Researcher: The target is a bacterial UPF0033 domain-containing protein: MRIDARGLSCPQPVLMTKKGVAESPNGVEVLVDNMTACNNVKKFLKNAGFNVTVEEVGDEEFLISSSK
The starting antibody Fv is: VH: EVQLVESGAEVKKPGASVKVSCKASGYNFKIYDIHWVRQAPGQRLEWMGWIFPANARTKYSQKFQDRVTITRDTSASTAYMELSSLRSEDTAIYYCARTPPSGIIRGGGYGASGLDYWGQGTLVTVSS VL: QSALTQPASVSGSPGQSITISCTGTSSDVGYYNSVSWFQQHPGKAPKLMLYDVSKRPSGVSSRFSGSKSGNTASLTISGLQAEDEADYYCSSATSDEKYVFGGGTKLTVL

Predicted complex (target, then binder):
């Protein structure tokens, strides 16, 4: 499951991610457009027990990938 | 302006492989899926698979999964589809197309739809 | 193999409205609002006419509209014009992140 959370303010990127992992327990991919959202989504997924990777895919755009 | 430009027509013998390229321009290649869709003469559109260029994750049609490989080169903004063990029924036009940036969840679960830009198609002819 | 079901052909006269159906299952058409419609003229690549059931890309006429009920989506073309004569395909995402097309419908404008 992929989630496009660009253009959203705190706490929406994390809330969308939380809802996404409930529907996709093996992990989600999240696209964000600022470092604050990136860090918050990454922290949430790590605390939820996922292996997390982050890639910068554009100017201040980040793809956060998660797996178990 | 968004463009997808495919490689030229190919003529192959049964049992060979073909690799078609799809060069993208005018958008951020990494964050749009590239789909491969074929159409045999006079036949329907047939979905083969997609790739997400940012991480190379793929999904394949069950029909093609044993013979198709979809790859990309992000530095060249180019996707590739390779079909092996060609048969005469693989004679078709092969299209690449992109899906818009992830509209997958906007308040509750839209699927990845809207192949908005298509390549011009690559004719692959498999003949004995 | 699990192509979405479309009628093989439909016809209408200039100025009339026609509807093309697209029937799938609860694992595709019925799963998300992910149905798209494509117009294909002979010798050309398909053109996206509708996505997410009823949304029109920029530049597509409001004569094209879409709806869905259960496992069946519909494309309606109002005010038929000669240029609307083409093949029309529906598509849907599937519950397992795959994709499927319909069998296609030939529209003839008489």
């Amino acid at each position: 499951m992929r989630i496009d959370a660009r253009g959203l303010s705190c706490p929406q990127p994390v809330l969308m991610t939380k809802k996404g992992v409930a529907e996709s327990p093996n992990g989600v991919e999240v696209l964000v457009d600022n470092m604050t959202a990136c860090n918050n989504v990454k922290k949430f997924l790590k605390n939820a027990g996922f292996n997390v990777t982050v890639e910068e895919v554009g100017d201040e755009e980040f793809l956060i990938s998660s797996s178990k | 302006e968004v463009q997808l430009v495919e490689s030229g027509a190919e003529v192959k013998k049964p049992g060979a492989s073909v690799k078609v390229s799809c060069k993208a321009s005018g958008y951020n290649f990494k964050i749009y899926d590239i789909h491969w869709v074929r159409q045999a003469p006079g036949q329907r559109l047939e979905w083969m698979g997609w790739i997400f260029p940012a991480n190379a994750r793929t999904k394949y049609s069950q029909k093609f999964q044993d013979r198709v490989t979809i790859t990309r080169d992000t530095s060249a903004s180019t996707a590739y589809m390779e079909l092996s063990s060609l048969r005469s029924e693989d004679t078709a036009i092969y299209y690449c197309a992109r899906t818009p940036p992830s509209g997958i969840i906007r308040g509750g679960g839209y699927g990845a739809s809207g192949l908005d830009y298509w390549g011009q198609g690559t004719l692959v002819t498999v003949s004995s | 193999q699990s192509a979405l079901t479309q009628p093989a052909s439909v016809s209408g006269s200039p100025g009339q409205s026609i509807t093309i159906s697209c029937t799938g299952t609860s694992s595709d058409v019925g799963y998300y609002n992910s149905v798209s419609w494509f117009q294909q003229h002979p010798g050309k690549a398909p053109k996206l006419m509708l996505y997410d059931v009823s949304k029109r890309p920029s530049g597509v006429s409001s004569r094209f509209s879409g709806s869905k009920s259960g496992n069946t989506a519909s494309l309606t073309i109002s005010g038929l014009q000669a240029e609307d004569e083409a093949d029309y395909y529906c598509s849907s995402a599937t519950s397992d992140e795959k994709y499927v097309f319909g069998g296609g419908t030939k529209l003839t404008v008489l």
How does it sit?

Modeller: Structures and outcomes here are computed, and no effect on binding has been tested experimentally. Numbering is sequential along each chain; binder residues carry VH or VL, and target residues have no prefix.

VH covers the target's strands. VH D33, K30 and R57 form salt bridges with R2, E55 and E29 respectively, though VH R57 also lies near the like-charged R2. VH I31 rests on L31 and V57, VH F52 on E29 and L63, and VH I105 on M1 and I3. Hydrogen bonds link VH N55 to E29, VH N28 to the V57 backbone, and VL E97 to the M1 backbone.

Researcher: The first round is VH G109->K, at a CDR-H3 position with no stable contact. What happens?

Modeller: It is predicted to be harmless, with no gain either. The lysine finds no partner, and VH I105 leaves M1. The starting design remains the template, the best so far, on which each round builds.

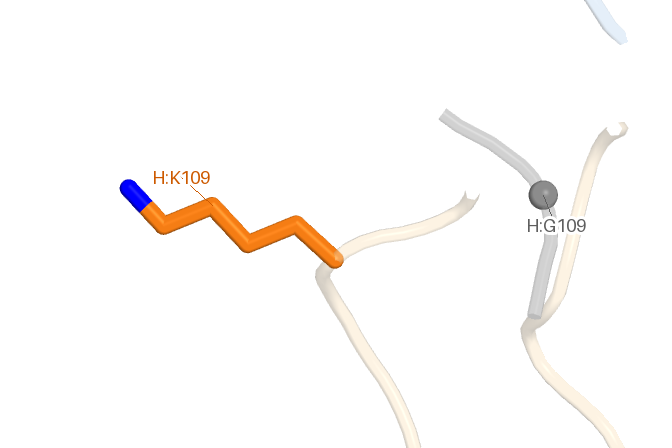
VH G109->K with no target residue nearby; close-ups show old side chains gray, new ones orange and target residues blue. In every panel, a dashed line is a polar contact in that particular model; only those that persist from model to model count as bonds in the text.

Researcher: Next come VH F52->D, VH S102->K and VL Y32->N. The phenylalanine lies against E29 and L63, the serine grazes R2 and D4, and the tyrosine grazes M1 and E23.

Modeller: The set is predicted to be very harmful, leaving no reliable pose. Aspartate near E29 and lysine near R2 could both meet repulsion, but their effects cannot be separated.

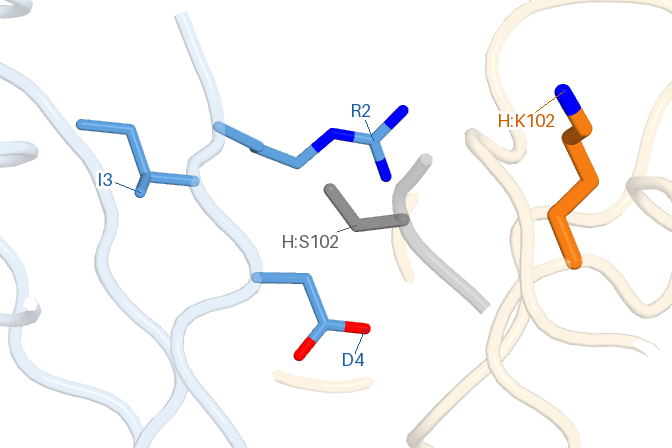
VH S102->K overlaid on the earlier pose, beside R2, I3 and D4.

Researcher: What about VH I104->Y, where the CDR-H3 isoleucine only brushes M1 and R2?

Modeller: The prediction is harmful. The tyrosine packs against M1, R2, M16 and K19, while VH I105 loses M1. The bulky ring may disturb the loop's fit despite touching more.

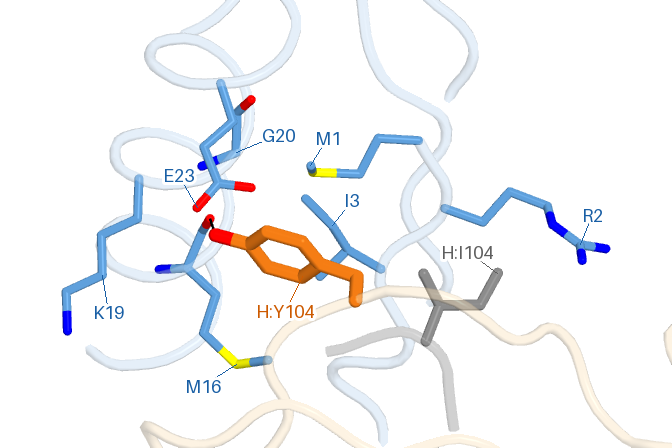
VH I104->Y with M1, R2, M16 and K19.

Researcher: And VH P101->F? That CDR-H3 proline has only slight contact with D4 and R6.

Modeller: This is predicted to be helpful and becomes the template. The pose shifts, and the ring lies against R2, I3, D4 and L31. VH I104 gains a backbone-to-backbone hydrogen bond with D4 and VH R106 reaches L8, while VH I105 and VL E97 release M1. Replacing the rigid proline probably lets the loop pair better with the target's first strand.

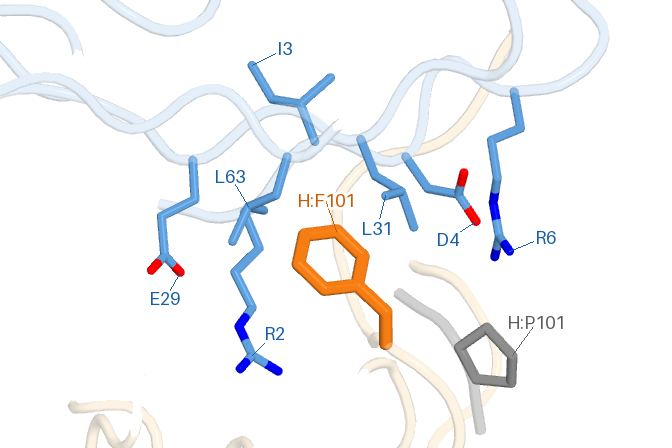
VH P101->F with R2, I3, D4 and L31.

Researcher: Now VH D33->E, F101->Y and R106->V. The aspartate pairs with R2, the phenylalanine has those new contacts, and the arginine touches L8.

Modeller: Together they are predicted to be harmful. The glutamate keeps the salt bridge, the tyrosine hydrogen-bonds to E29, the valine covers L8 and M16, and VL E97 pairs with R2. These contacts do not explain the decline.

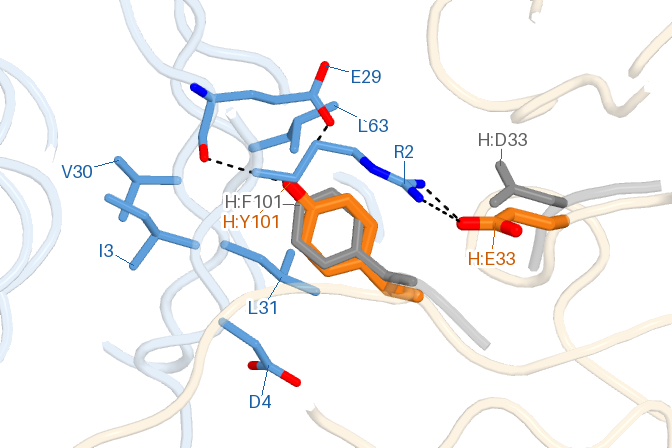
VH F101->Y and D33->E with R2, D4, E29 and L31.

Researcher: How about VH A54->K, I104->E and I105->F? The alanine skims E55, V57 and L63, the first isoleucine's backbone bonds to R2 and D4, and the second skims D4 and M16.

Modeller: Very harmful, by prediction, with no dependable pose. New charges and bulk may crowd close-fitting sites, though no single mutation can be blamed.

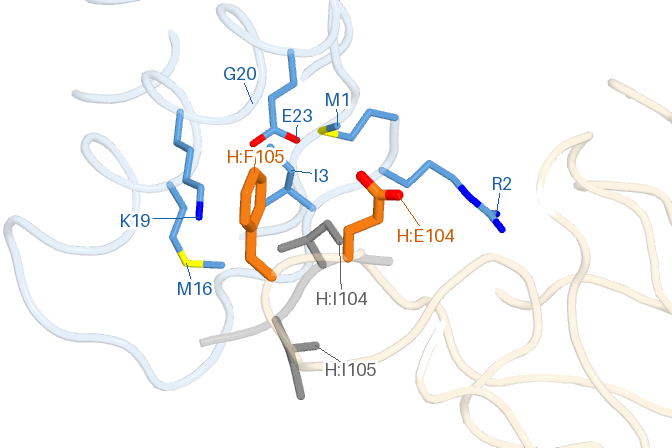
VH I105->F and I104->E with M1, R2, M16 and K19.

Researcher: Take VH D33->G, F101->Y and S102->T. The aspartate holds R2, the ring covers R2, I3, D4 and L31, and the serine grazes R2.

Modeller: The predicted effect is severely harmful, and the pose becomes uncertain. Glycine cannot form the R2 salt bridge, one plausible cause.

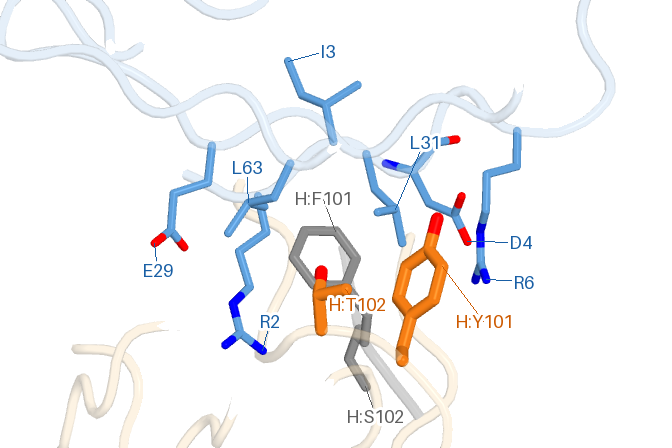
VH F101->Y and S102->T overlaid on the earlier pose, near R2, D4 and L31.

Researcher: What of VH T99->P and G109->K in CDR-H3, with VL Y31->W in CDR-L1? None of those positions has a lasting contact.

Modeller: The trio is predicted to be helpful and is carried forward. The new residues make no stable contacts either, but VH I31 gains L31, VH F52 gains R2, and the VH S102 backbone bonds to R2. VH F101 loses R2, I3 and D4. An indirect change in loop shape seems likely.

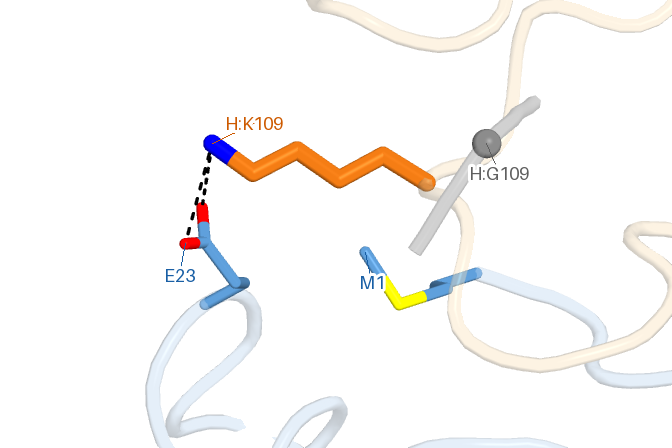
VH G109->K near M1 and E23, with the old binder overlaid on the new pose.

Researcher: Then VH F52->G, R57->K and I104->V. The ring sits on R2 and L63, the arginine pairs with E29 near R2, and the isoleucine's backbone bonds to R2 and D4.

Modeller: That is predicted to be very harmful, and no convincing pose emerges. Removing the CDR-H2 ring could leave a cavity, although the other mutations may contribute.

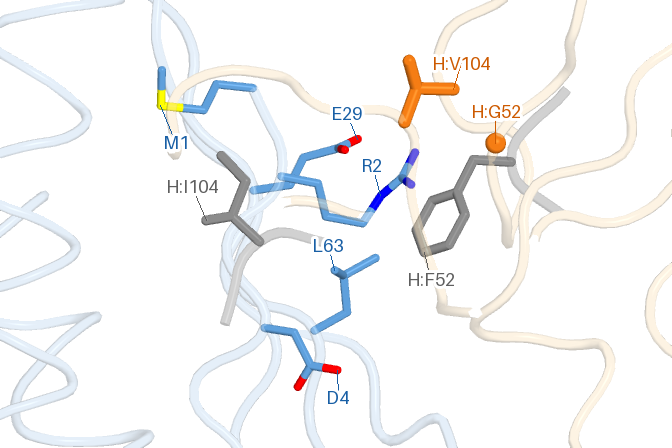
VH I104->V and F52->G overlaid on the earlier pose, with R2, D4, E29 and L63.

Researcher: How do VH I31->V, G108->D and D116->E fare? The CDR-H1 isoleucine rests on L31 and V57; the two CDR-H3 residues have no regular partner.

Modeller: They are predicted to be helpful, giving a new template. Valine keeps the same hydrophobic contacts and neither acid engages the target, so the contacts leave the gain unexplained.

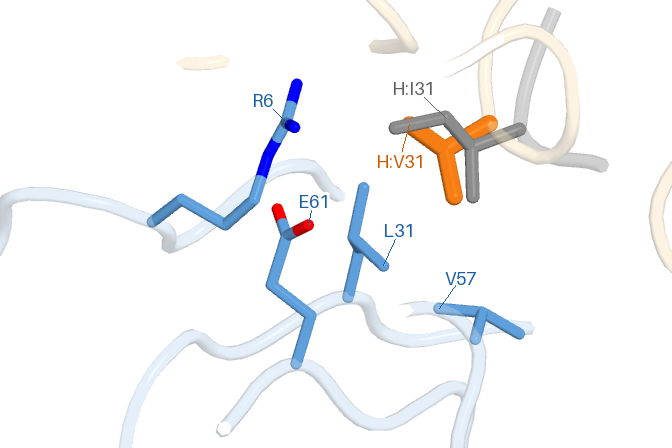
VH I31->V with L31 and V57.

Researcher: And VH G103->N alone, where the glycine lightly touches R2 and D4?

Modeller: It is predicted to be strongly harmful. Asparagine only grazes R2, VH I104 loses its backbone bond to D4, and VH I105 picks up M1 and the R2 backbone. Glycine's small size and flexibility probably keep the loop aligned with the strand.

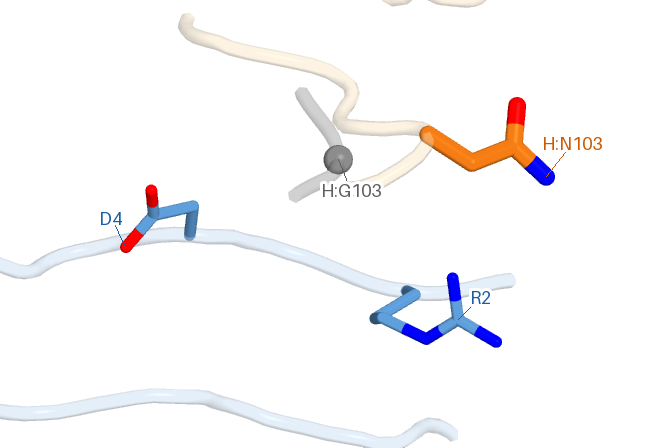
VH G103->N with R2 and D4.

Researcher: Next are VH K30->S, A54->V and I104->K. The lysine pairs with E55 and rests on V57, the alanine skims those and L63, and the isoleucine touches M1 while its backbone bonds to R2 and D4.

Modeller: Prediction marks these as very harmful. Serine loses both contacts, while valine packs against V57 and L63. VH K104 keeps only the R2 bond, and VH I105 takes over M1 and D4. Both the lost salt bridge and the slipped pairing may matter.

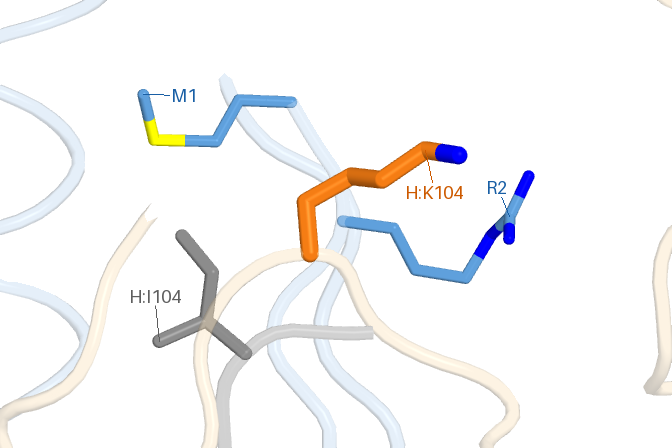
VH I104->K with M1 and R2.

Researcher: What about VH Y32->N, N55->T and G107->T? The tyrosine brushes R6, the asparagine hydrogen-bonds to E29, and the glycine brushes M16 and K19.

Modeller: The combination is predicted to be highly harmful. All three replacements make only glancing contacts. The VH N55 bond to E29 and the VH I104 bond to D4 disappear, which may account for it.

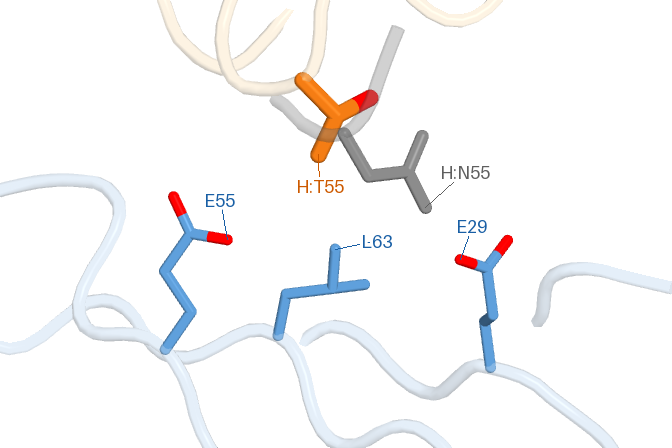
VH N55->T with E29, E55 and L63.

Researcher: And VH I105->R, at a position now just skimming D4 and M16?

Modeller: It is predicted to be harmless, but no improvement, so the template stays. Arginine forms a salt bridge with D4, perhaps too exposed to water to add much.

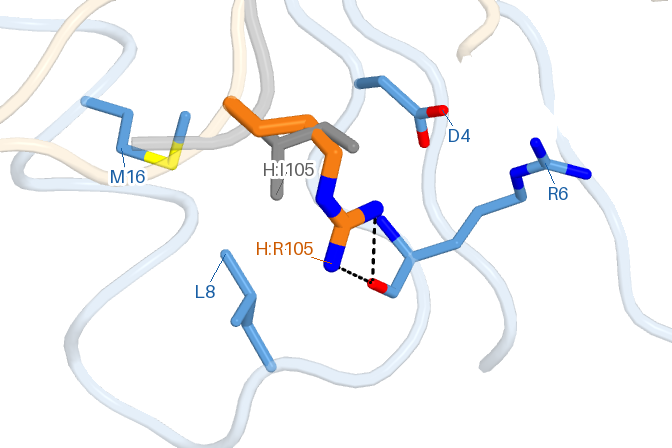
VH I105->R with D4, R6, L8 and M16.

Researcher: Consider VH S102->R, I105->G and D108->G. The serine now packs against D4 and hydrogen-bonds to R6 and, through its backbone, R2. The isoleucine skims D4 and M16; the aspartate has no partner.

Modeller: The predicted result is very harmful. Arginine keeps none of the serine's contacts, and the glycines only graze the target. A long positive side chain probably fits poorly between R2 and R6.

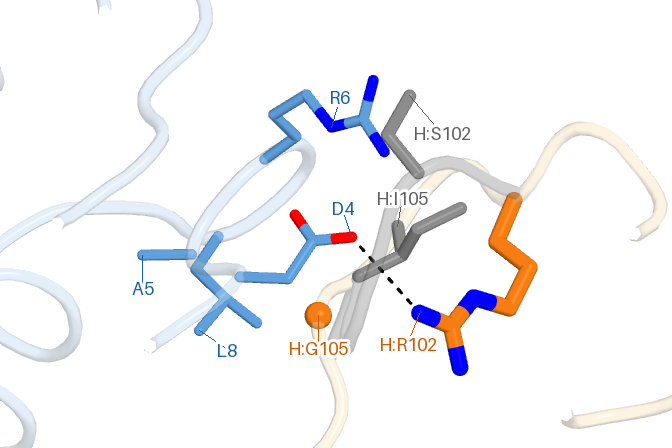
VH S102->R and I105->G near D4, R6 and L8, with the old binder overlaid on the new pose.

Researcher: What does VH Y110->E do? This CDR-H3 tyrosine lies against M1 and E23.

Modeller: It is predicted to be harmful. Glutamate loses both contacts, the D4 backbone bond passes from VH I104 to I105, and VH K30 leaves V57. The acid lacks the ring's packing surface and may be repelled by E23.

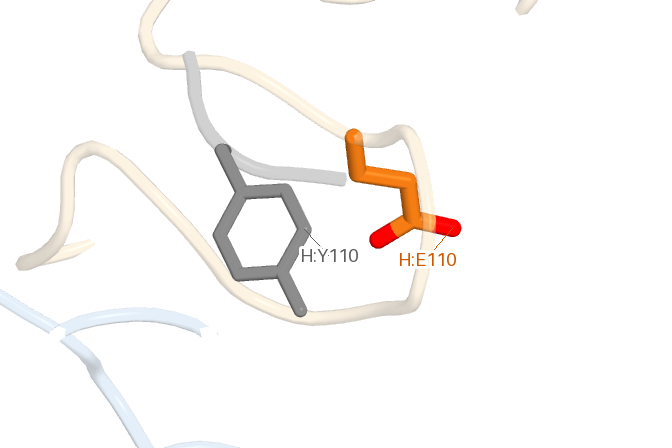
VH Y110->E with the old binder overlaid on the new pose and no target residue nearby.

Researcher: Then VH V31->I, S102->M and I105->G. The valine covers L31 and V57, the serine engages R2, D4 and R6, and the isoleucine brushes D4 and M16.

Modeller: Harmful is the prediction here. Isoleucine keeps the valine's contacts and glycine grazes M16. Methionine packs against R2 and L31 but lacks the serine's hydrogen bonds, a possible cause.

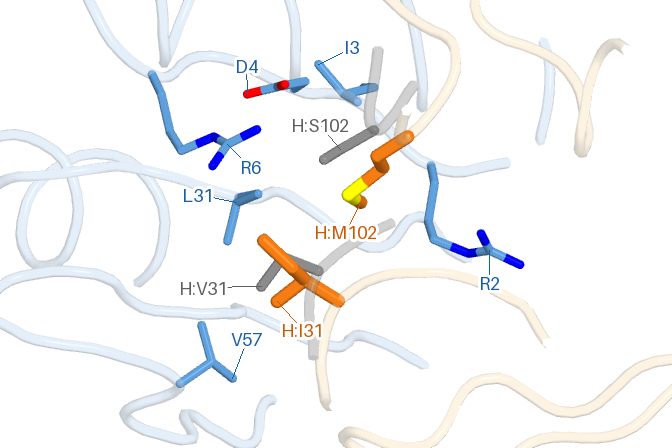
VH S102->M and V31->I with R2, D4, R6, L31 and V57.

Researcher: And VH R57->K and S102->K with VL E97->L? The arginine pairs with E29, the serine engages R2, D4 and R6, and the glutamate bonds to the M1 backbone.

Modeller: They are predicted to be very harmful, with no trustworthy pose. Leucine's side chain cannot hydrogen-bond, and lysine near R6 may be repelled, but neither is isolated.

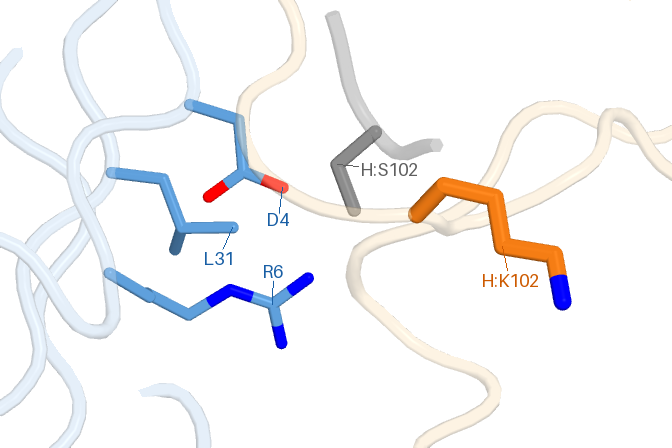
VH S102->K overlaid on the earlier pose, with D4, R6 and L31.

Researcher: Which design is best overall?

Modeller: The one carrying VH I31->V, T99->P, P101->F, G108->D, G109->K and D116->E with VL Y31->W. It is predicted to be far better than the start, with a confidently modelled interface: VH: EVQLVESGAEVKKPGASVKVSCKASGYNFKVYDIHWVRQAPGQRLEWMGWIFPANARTKYSQKFQDRVTITRDTSASTAYMELSSLRSEDTAIYYCARPPFSGIIRGDKYGASGLEYWGQGTLVTVSS VL: QSALTQPASVSGSPGQSITISCTGTSSDVGWYNSVSWFQQHPGKAPKLMLYDVSKRPSGVSSRFSGSKSGNTASLTISGLQAEDEADYYCSSATSDEKYVFGGGTKLTVL

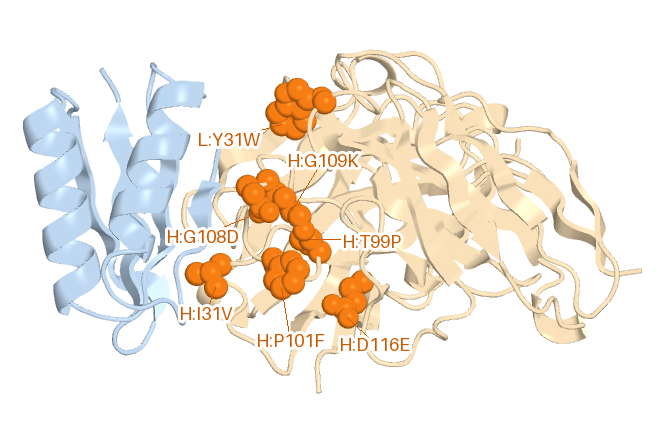
The final complex, target pale blue and binder pale orange, with mutated side chains as orange spheres.

Researcher: So what does this target want from a binder?

Modeller: The predictions favor a CDR-H3 aligned with the target's first strand: glycine at VH 103, the VH I104 backbone paired with R2 and D4, and a small polar VH S102 bonding to R6. Phenylalanine is preferred over proline at VH 101, though its initial contacts do not persist.

Around that, they favor an acid at VH 33 for R2, positive residues at VH 30 and 57 for E55 and E29, and asparagine at VH 55 for E29. Hydrophobic VH V31 covers L31 and V57, while the rings of VH F52 and Y110 cover R2 and L63, and M1 and E23, respectively. VH N28, VL Y32 and VL E97 add hydrogen bonds. Many of these preferences rest on contacts or combined mutations.

They disfavor added bulk at VH 102 through 104, an acid at VH 110, and losing the salt bridges. Extra contacts alone do not ensure better predicted binding.